Editing an antibody Fv against a DUF721 domain-containing protein

The starting design is an antibody Fv that has no well-defined position on its target, a DUF721 domain-containing protein from the Bacteroidota/Chlorobiota group. All structures and outcomes described here are model predictions, and none comes from an experiment.

Target sequence: MAASRKPRSTSKPIGEALEGLIKDLGIEPKLREYEAVLRWEEAVGAHIAKIATAERIQNGVLGVRVTNGTWRYELTLRKKDLIAKLNSALGAEIVKDIRLY

Starting design: VH: QVQLVESGGGVVRPGRSLRLSCAASGFTFSDYLMNWVRQAPGKGLEWVAYIINDDDDKYYRDSVKGRFTISRDDSKNTLYLQMNSLRTEDTAVYYCARTLTRYDWDTGKIYSDTVWGLGTTVTVSS VL: DIVMTQSPLSLSVTPGEPASISCRSSQSLEDSAGDNMLDWYLQKPGHSPQLLIYLASNRASGVPDRFSGSGSGTEYTLKISRVEAEDVGVYYCMQSLDDKYTFGQGTKLEIK

The two are predicted to dock like this:
């Protein structure tokens, strides 16, 4: 299975129309938040994504479940870098904090 | 030079309390996961507790849960173990240990290291 | 709790000969990323323990290459290709898969 990266062959006319509709309906901010969950693996890499799962985001706070205390502490130390990577991929300051549990 | 020095051990009767301290130097204390590990006379190693932060990231072996409290004061570079309701089976040398696990984002490789103190002796006897 | 069982519990080796120590866990130590969360420690007489091998097969800094670790799942092995006098002590495996770390009973290595 390829990583969660999308194929680059999507049709441009349909994608452009949908993007316009999303913006016109004013639902883009919530879609941008959900994109942070979807792009988690891209930001942290395949290895870390297997031990740390982004589950939800609410009010800019991304919830990430980590099953090992050693990795929970390592990711806590890198939280600022992770936020920067995610927001760079999103093109906006969407993620304000990461909560590791 | 990295150094961990335990203190506060002693001889006490069952049911009493002791507080162990581990003074850390030579590294940025707040960056590390800290452990207590014990070794009864002539016996093997037994993990007791570890702490990530002082809020709610504390983990204990079942036999000490509710009796022992691990804590840390990052401003003083000190790890603590409060031991209440001591039993004879708690008799051991107590070590503090510093754990590091590092993930290299560029290579995907993992590096681990652990540094141990010299230990402090706790004896619980009638 | 994850139970760690070492074999043998005592080993007597002629200098220059190989040694092998086994560690079995009551459940797989493989995490969801495929890392085997098993470490090996050596406690030399009169000293604090020291890390030898982490994540089943990686030598810690400063550990001679005559030490090697292998295994996966529930079975792990520490090998010393040629035992030296300085290798005497008690060897422990430890799992760090869950939040309640556990050690094996220890294997005492002595020189004949």
């Amino acid at each position: 299975m390829a990583a969660s990266r999308k194929p680059r062959s999507t049709s441009k006319p349909i994608g452009e129309a949908l993007e316009g509709l999303i913006k016109d309906l004013g639902i883009e901010p919530k879609l941008r938040e959900y994109e942070a969950v979807l792009r988690w693996e891209e930001a942290v890499g395949a290895h870390i994504a297997k031990i740390a799962t982004a589950e939800r985001i609410q009010n800019g706070v991304l919830g990430v479940r980590v099953t090992n205390g050693t990795w929970r502490y390592e990711l806590t130390l890198r939280k600022k870098d992770l936020i920067a990577k995610l927001n760079s991929a999103l093109g906006a300051e969407i993620v304000k904090d990461i909560r590791l549990y | 030079q990295v150094q961990l020095v335990e203190s506060g051990g002693g001889v006490v009767r069952p049911g009493r309390s002791l507080r162990l301290s581990c003074a850390a130097s030579g590294f940025t204390f707040s960056d590390y996961l800290m452990n207590w590990v014990r070794q009864a006379p002539g016996k093997g190693l037994e993990w007791v507790a570890y702490i990530i932060n002082d809020d709610d990231d504390k983990y204990y072996r079942d036999s000490v849960k509710g009796r022992f409290t691990i804590s840390r004061d990052d401003s003083k570079n000190t790890l603590y173990l409060q031991m209440n309701s001591l039993r004879t089976e708690d008799t051991a040398v107590y070590y503090c240990a510093r754990t590091l696990t590092r993930y290299d984002w560029d290579t995907g490789k993992i590096y681990s290291d652990t540094v141990w103190g010299l230990g402090t002796t706790v004896t619980v006897s009638s | 709790d994850i139970v760690m069982t070492q074999s043998p519990l005592s080993l007597s080796v002629t200098p220059g000969e190989p040694a092998s120590i086994s560690c079995r866990s009551s459940q797989s130590l493989e995490d969801s990323a495929g890392d085997n969360m098993l470490d090996w420690y050596l406690q030399k007489p009169g000293h604090s323990p020291q890390l030898l091998i982490y994540l089943a097969s990686n030598r810690a800094s400063g550990v001679p290459d005559r030490f090697s670790g292998s295994g996966s799942g529930t079975e792990y092995t520490l090998k010393i290709s040629r035992v030296e006098a300085e290798d005497v002590g008690v060897y422990y495996c430890m799992q760090s898969l869950d939040d309640k770390y556990t050690f094996g009973q220890g294997t005492k290595l002595e020189i004949k």

Binder residues are marked HC for the heavy chain or LC for the light chain, and unmarked residues belong to the target. Numbering runs sequentially along each chain.

What happens when the starting design receives HC Y103P/LC S32F?

Prediction: The pair is deleterious. Proline removes an aromatic ring from CDR-H3 and restricts its backbone, while phenylalanine replaces a small polar side chain in CDR-L1. Neither the start nor the variant is placed reliably, so contacts cannot explain the decline.

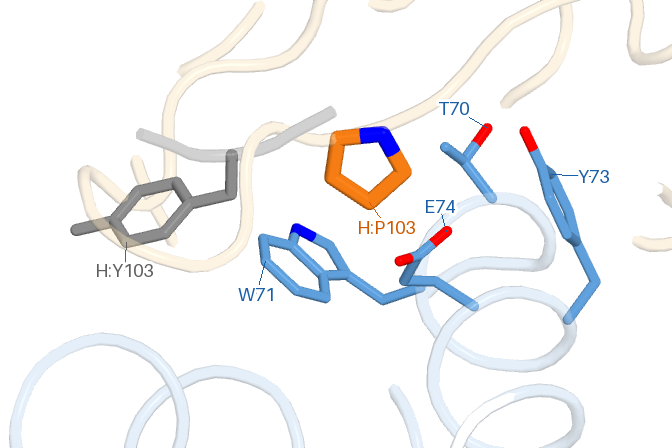
HC Y103P near target T70, W71, Y73 and E74, with the old binder laid onto the new pose, the old side chain gray, the new one orange and target residues blue. Only one of the repeated predictions is pictured each time, with dashes for its possible hydrogen bonds; only those that persist from model to model count as bonds in the text.

How does the starting design respond to HC I52N/HC T101Y?

Prediction: The effect is neutral, and the edits are not kept. HC N52 in CDR-H2 rests against target Y73, T76 and L77, and HC Y101 in CDR-H3 meets T70. The variant has a pose clear enough to describe, yet that brings no overall advantage.

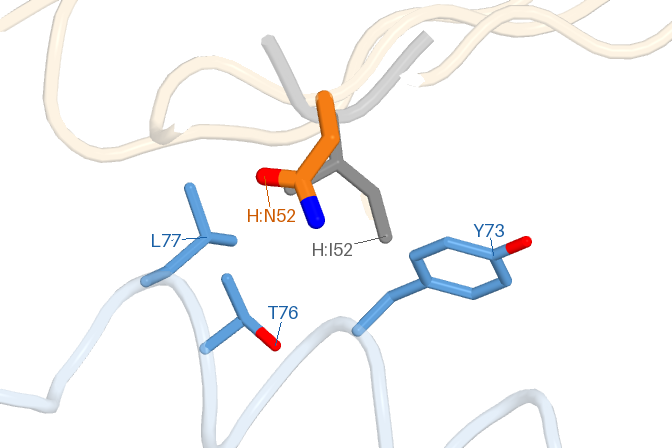
HC I52N beside target Y73, T76 and L77, with the old binder superimposed on the new pose.

What does HC I52Y do on its own?

Prediction: Tyrosine is deleterious here, so the start is retained. A large aromatic ring replaces a compact aliphatic side chain, and the binder's position stays uncertain. The ring may be too bulky for this part of CDR-H2, but there are no dependable contacts to confirm that.

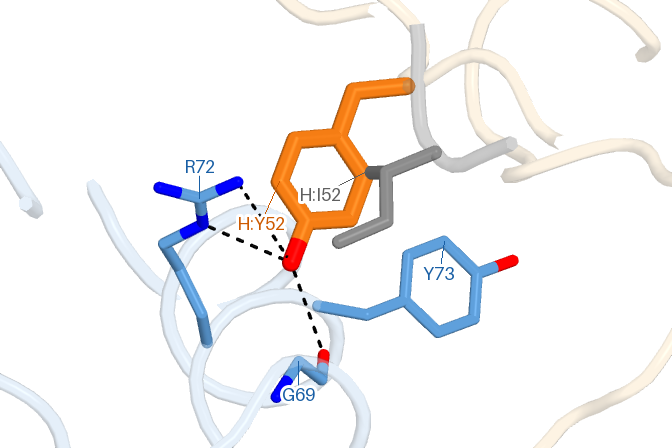
HC I52Y with target G69, R72 and Y73.

What follows from replacing two acidic residues through HC D31K/HC D55G?

Prediction: This variant is neutral and is set aside. HC K31 in CDR-H1 makes a backbone hydrogen bond to target Y73, while HC G55 in CDR-H2 has no lasting contact. The shift toward positive charge produces no salt bridge at the new lysine.

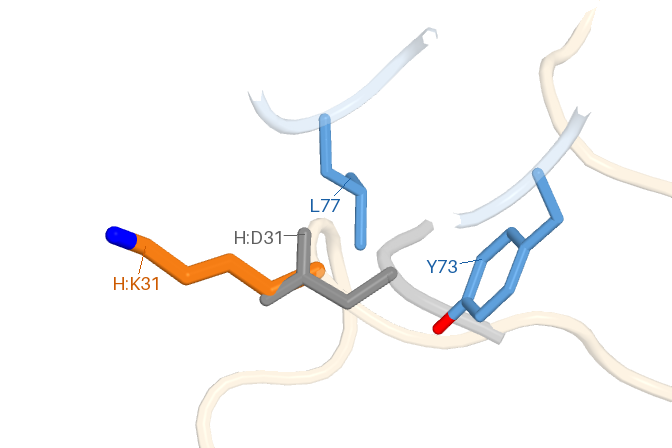
HC D31K with target Y73 and L77.

And what if HC D31K is made alone?

Prediction: It is neutral again, leaving the start as the best design so far. HC K31 shows the same backbone hydrogen bond to target Y73 and also lies against L77. The similar result with and without HC D55G suggests that neither edit matters much in this setting.

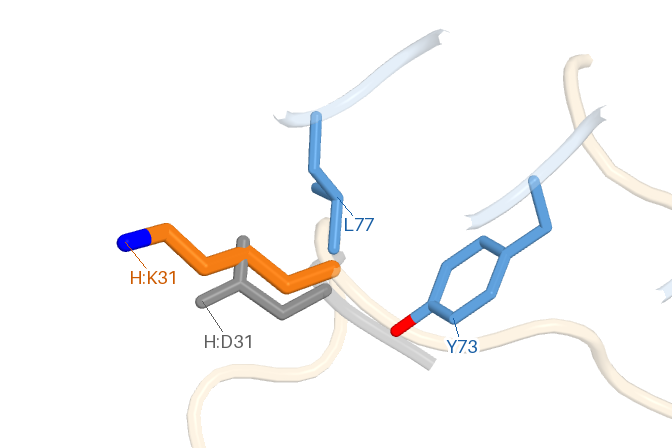
The single edit HC D31K, next to target Y73 and L77.

How does HC I52K/LC K100T compare with the start?

Prediction: The combination is deleterious and is dropped. It puts a positive charge at a hydrophobic CDR-H2 position and removes one from CDR-L3. With no trustworthy pose before or after, the loss cannot be traced to either edit.

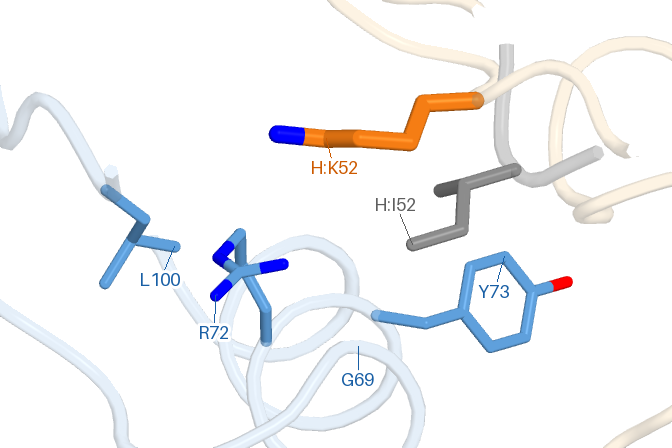
HC I52K with target G69, R72, Y73 and L100.

What comes of the neighboring CDR-L1 edits LC S32R/LC A33L?

Prediction: They are deleterious, and the starting design stays. Two small side chains give way to larger ones, one charged and one hydrophobic. The binder still settles nowhere in particular, which leaves the structural cause unknown.

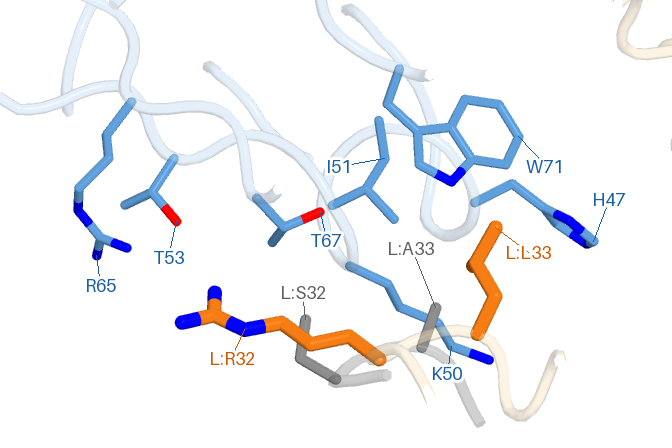
LC S32R/LC A33L among target residues including H47, K50, I51 and W71.

What is the effect of exchanging isomers with HC I52L/LC L97I?

Prediction: The exchange is strongly beneficial, and this variant becomes the best design so far. The binder now has a defined pose, with HC L52 against target Y73 and T76, and LC I97 in CDR-L3 against N68.

Leucine and isoleucine have the same size and similar hydrophobicity, but leucine branches one carbon farther from the backbone. That shape may fit the helix around target Y73 better than the other side chains tried at HC position 52. Because the edits arrive together, however, the gain could come from either or both.

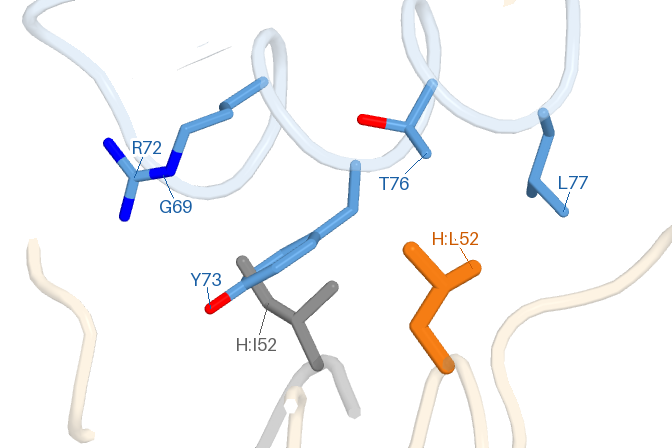
HC I52L with target G69, R72, Y73, T76 and L77.

With that pair in place, what does LC S96N do?

Prediction: The edit is beneficial and is carried forward. Both serine and asparagine at this CDR-L3 position make a backbone hydrogen bond to target T70, so the local contact does not explain the gain. Nearby, LC D99 acquires a hydrogen bond to target Y73. Asparagine may therefore help indirectly, by adjusting how the loop sits.

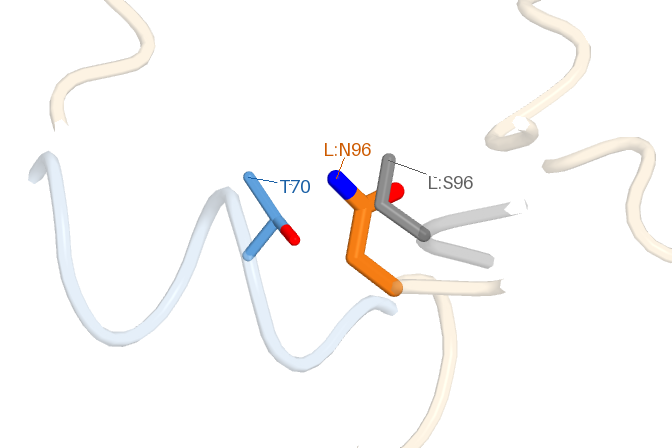
LC S96N beside target T70.

How do the CDR-H3 edits HC L100I/HC W105F fare?

Prediction: Together they are neutral, so neither is adopted. HC L100 only grazes target E74, and isoleucine does little more, brushing E74 and L77. HC W105 lies against target V44, I48, R78, L82 and K85. The smaller phenylalanine keeps V44, R78 and L82 and reaches L75, but gives up I48 and K85.

Elsewhere, HC Y103 gains a backbone hydrogen bond to target E74, while HC I110 leaves H47. These gains and losses may offset each other. The patch of aliphatic groups and long basic side chains appears to accept either aromatic ring.

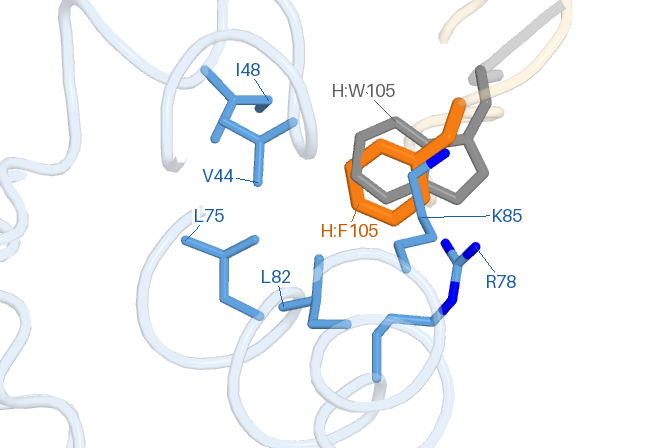
HC W105F with target V44, I48, L75, R78, L82 and K85.

What results from HC R102G in the same loop?

Prediction: This single edit is strongly deleterious and is rejected. HC R102 lies against target E74 and R78, forming a salt bridge with E74 despite the nearby positive charge of R78. With glycine, the binder no longer holds a reliable pose. The arginine matters in this design, probably through its charge pairing and packing, although glycine may also make the loop too flexible.

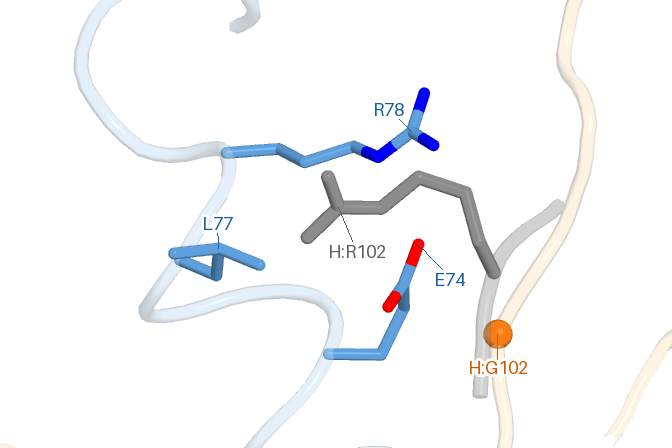
HC R102G near target E74, L77 and R78.

Where does HC L33I/LC D99E leave the design?

Prediction: The outcome is strongly deleterious, and both edits are discarded. In CDR-H1, HC I33 keeps the contact that leucine makes with target Y73 and adds L77. In CDR-L3, LC E99 preserves the salt bridge to target R72 but lacks the aspartate's hydrogen bond to Y73.

That is the bond that appears with LC S96N, and the longer glutamate may spoil its geometry. Still, the contact changes are modest for so large a decline, and neither edit is tested alone.

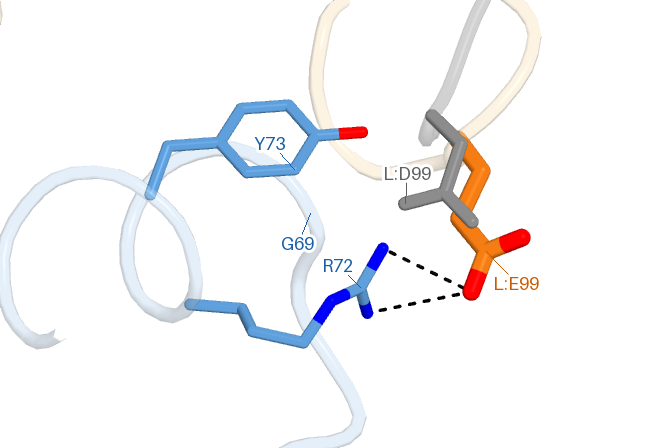
LC D99E with target G69, R72 and Y73.

What happens with HC L100R/LC K100P?

Prediction: This pair is beneficial and joins the best design so far. Where HC L100 scarcely reaches target E74, HC R100 forms a salt bridge with it and rests against L77, though close to the positive R78. LC position 100 has no persistent target contact as lysine or proline, but proline could contribute by stiffening CDR-L3.

The surrounding contacts shift too. HC L52 reaches target L77 as HC N53 leaves it, HC D57 gains a salt bridge to R72, and HC Y103 gains a backbone hydrogen bond to E74. HC R102 loses its packing and salt bridge with E74, so that glutamate effectively changes partners. The benefit may reflect this whole rearrangement.

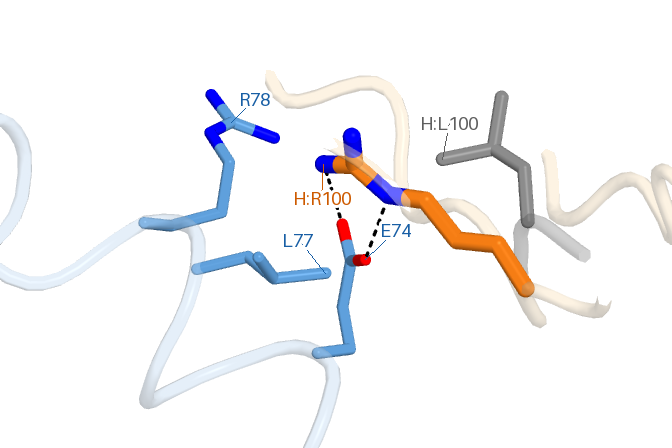
HC L100R with target E74, L77 and R78.

How does the updated design respond to HC R100Q/HC R102S?

Prediction: The change is deleterious, so both arginines stay. HC Q100 cannot form the salt bridge and only skims target E74. HC R102 is by now marginal at E74, and serine makes just glancing contact with W71 and R78.

Also lost are the salt bridge from HC D57 to target R72 and the hydrogen bonds from HC Y103 to E74 and LC D31 to W71. In return, LC D31 and LC M37 meet N68, and LC I97 bonds backbone to backbone with G69. These additions apparently do not make up for the losses along the target helix.

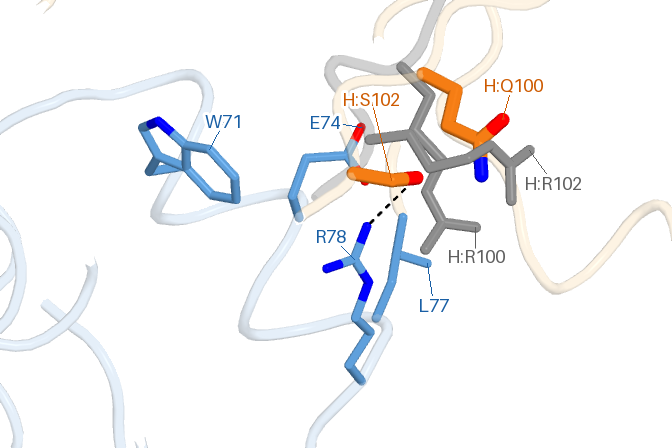
HC R100Q/HC R102S with target W71, E74, L77 and R78.

What is the result of HC L33D/LC D35A?

Prediction: The variant is strongly deleterious and is not kept. Before the edits, HC L33 sits against target Y73 and LC D35 in CDR-L1 hydrogen bonds to H47. Afterward, the binder cannot be placed with confidence. Aspartate is a poor substitute for leucine against an aromatic ring, and alanine's side chain cannot hydrogen bond, so either edit could be responsible.

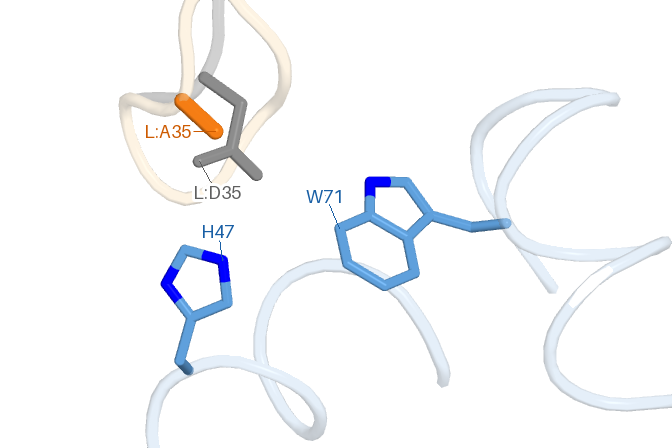
LC D35A near target H47 and W71.

The best design overall carries HC I52L/HC L100R/LC S96N/LC L97I/LC K100P. Together these edits are predicted to be strongly beneficial relative to the start, and the interface is modelled with moderate confidence.

Final design: VH: QVQLVESGGGVVRPGRSLRLSCAASGFTFSDYLMNWVRQAPGKGLEWVAYILNDDDDKYYRDSVKGRFTISRDDSKNTLYLQMNSLRTEDTAVYYCARTRTRYDWDTGKIYSDTVWGLGTTVTVSS VL: DIVMTQSPLSLSVTPGEPASISCRSSQSLEDSAGDNMLDWYLQKPGHSPQLLIYLASNRASGVPDRFSGSGSGTEYTLKISRVEAEDVGVYYCMQNIDDPYTFGQGTKLEIK

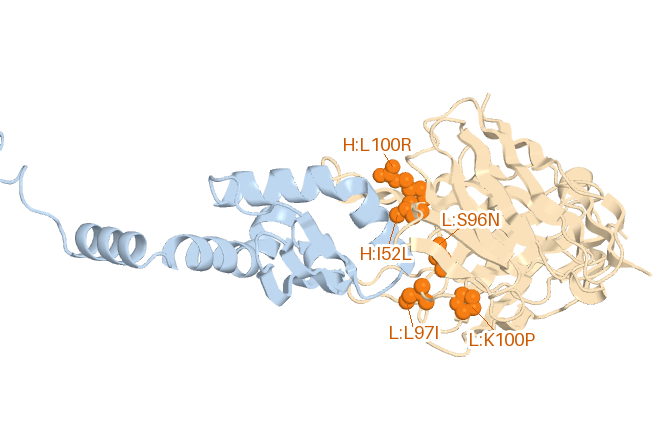
The whole final complex, with the target pale blue, the binder pale orange and side chains that differ from the start shown as orange spheres.

For this target, the predictions favor hydrophobic packing around Y73, supplied by HC L33, HC Y50 and HC L52, with HC L52 also covering T76 and L77. They favor complementary charges alongside it: an acid such as HC D57 for target R72, and a CDR-H3 arginine, here HC R100, for E74. Aromatic side chains cover the adjoining surface, with HC Y103 on target H47, I48 and W71, and HC W105 on the patch around V44 and L82, where phenylalanine also seems acceptable. The light chain supplies hydrogen bonds, from LC D31 to target W71, LC S32 to the K50 backbone, LC D35 to H47, and LC Y101 and the LC N96 backbone to T70.

The predictions disfavor tyrosine at HC position 52, glycine at HC position 102, and leaving target E74 without a positive partner. Paired edits also suggest caution with lysine at HC position 52 and with replacing HC L33, LC D35 or LC D99. Even conservative swaps deserve checking, since they accompany both a large predicted gain and a large predicted loss.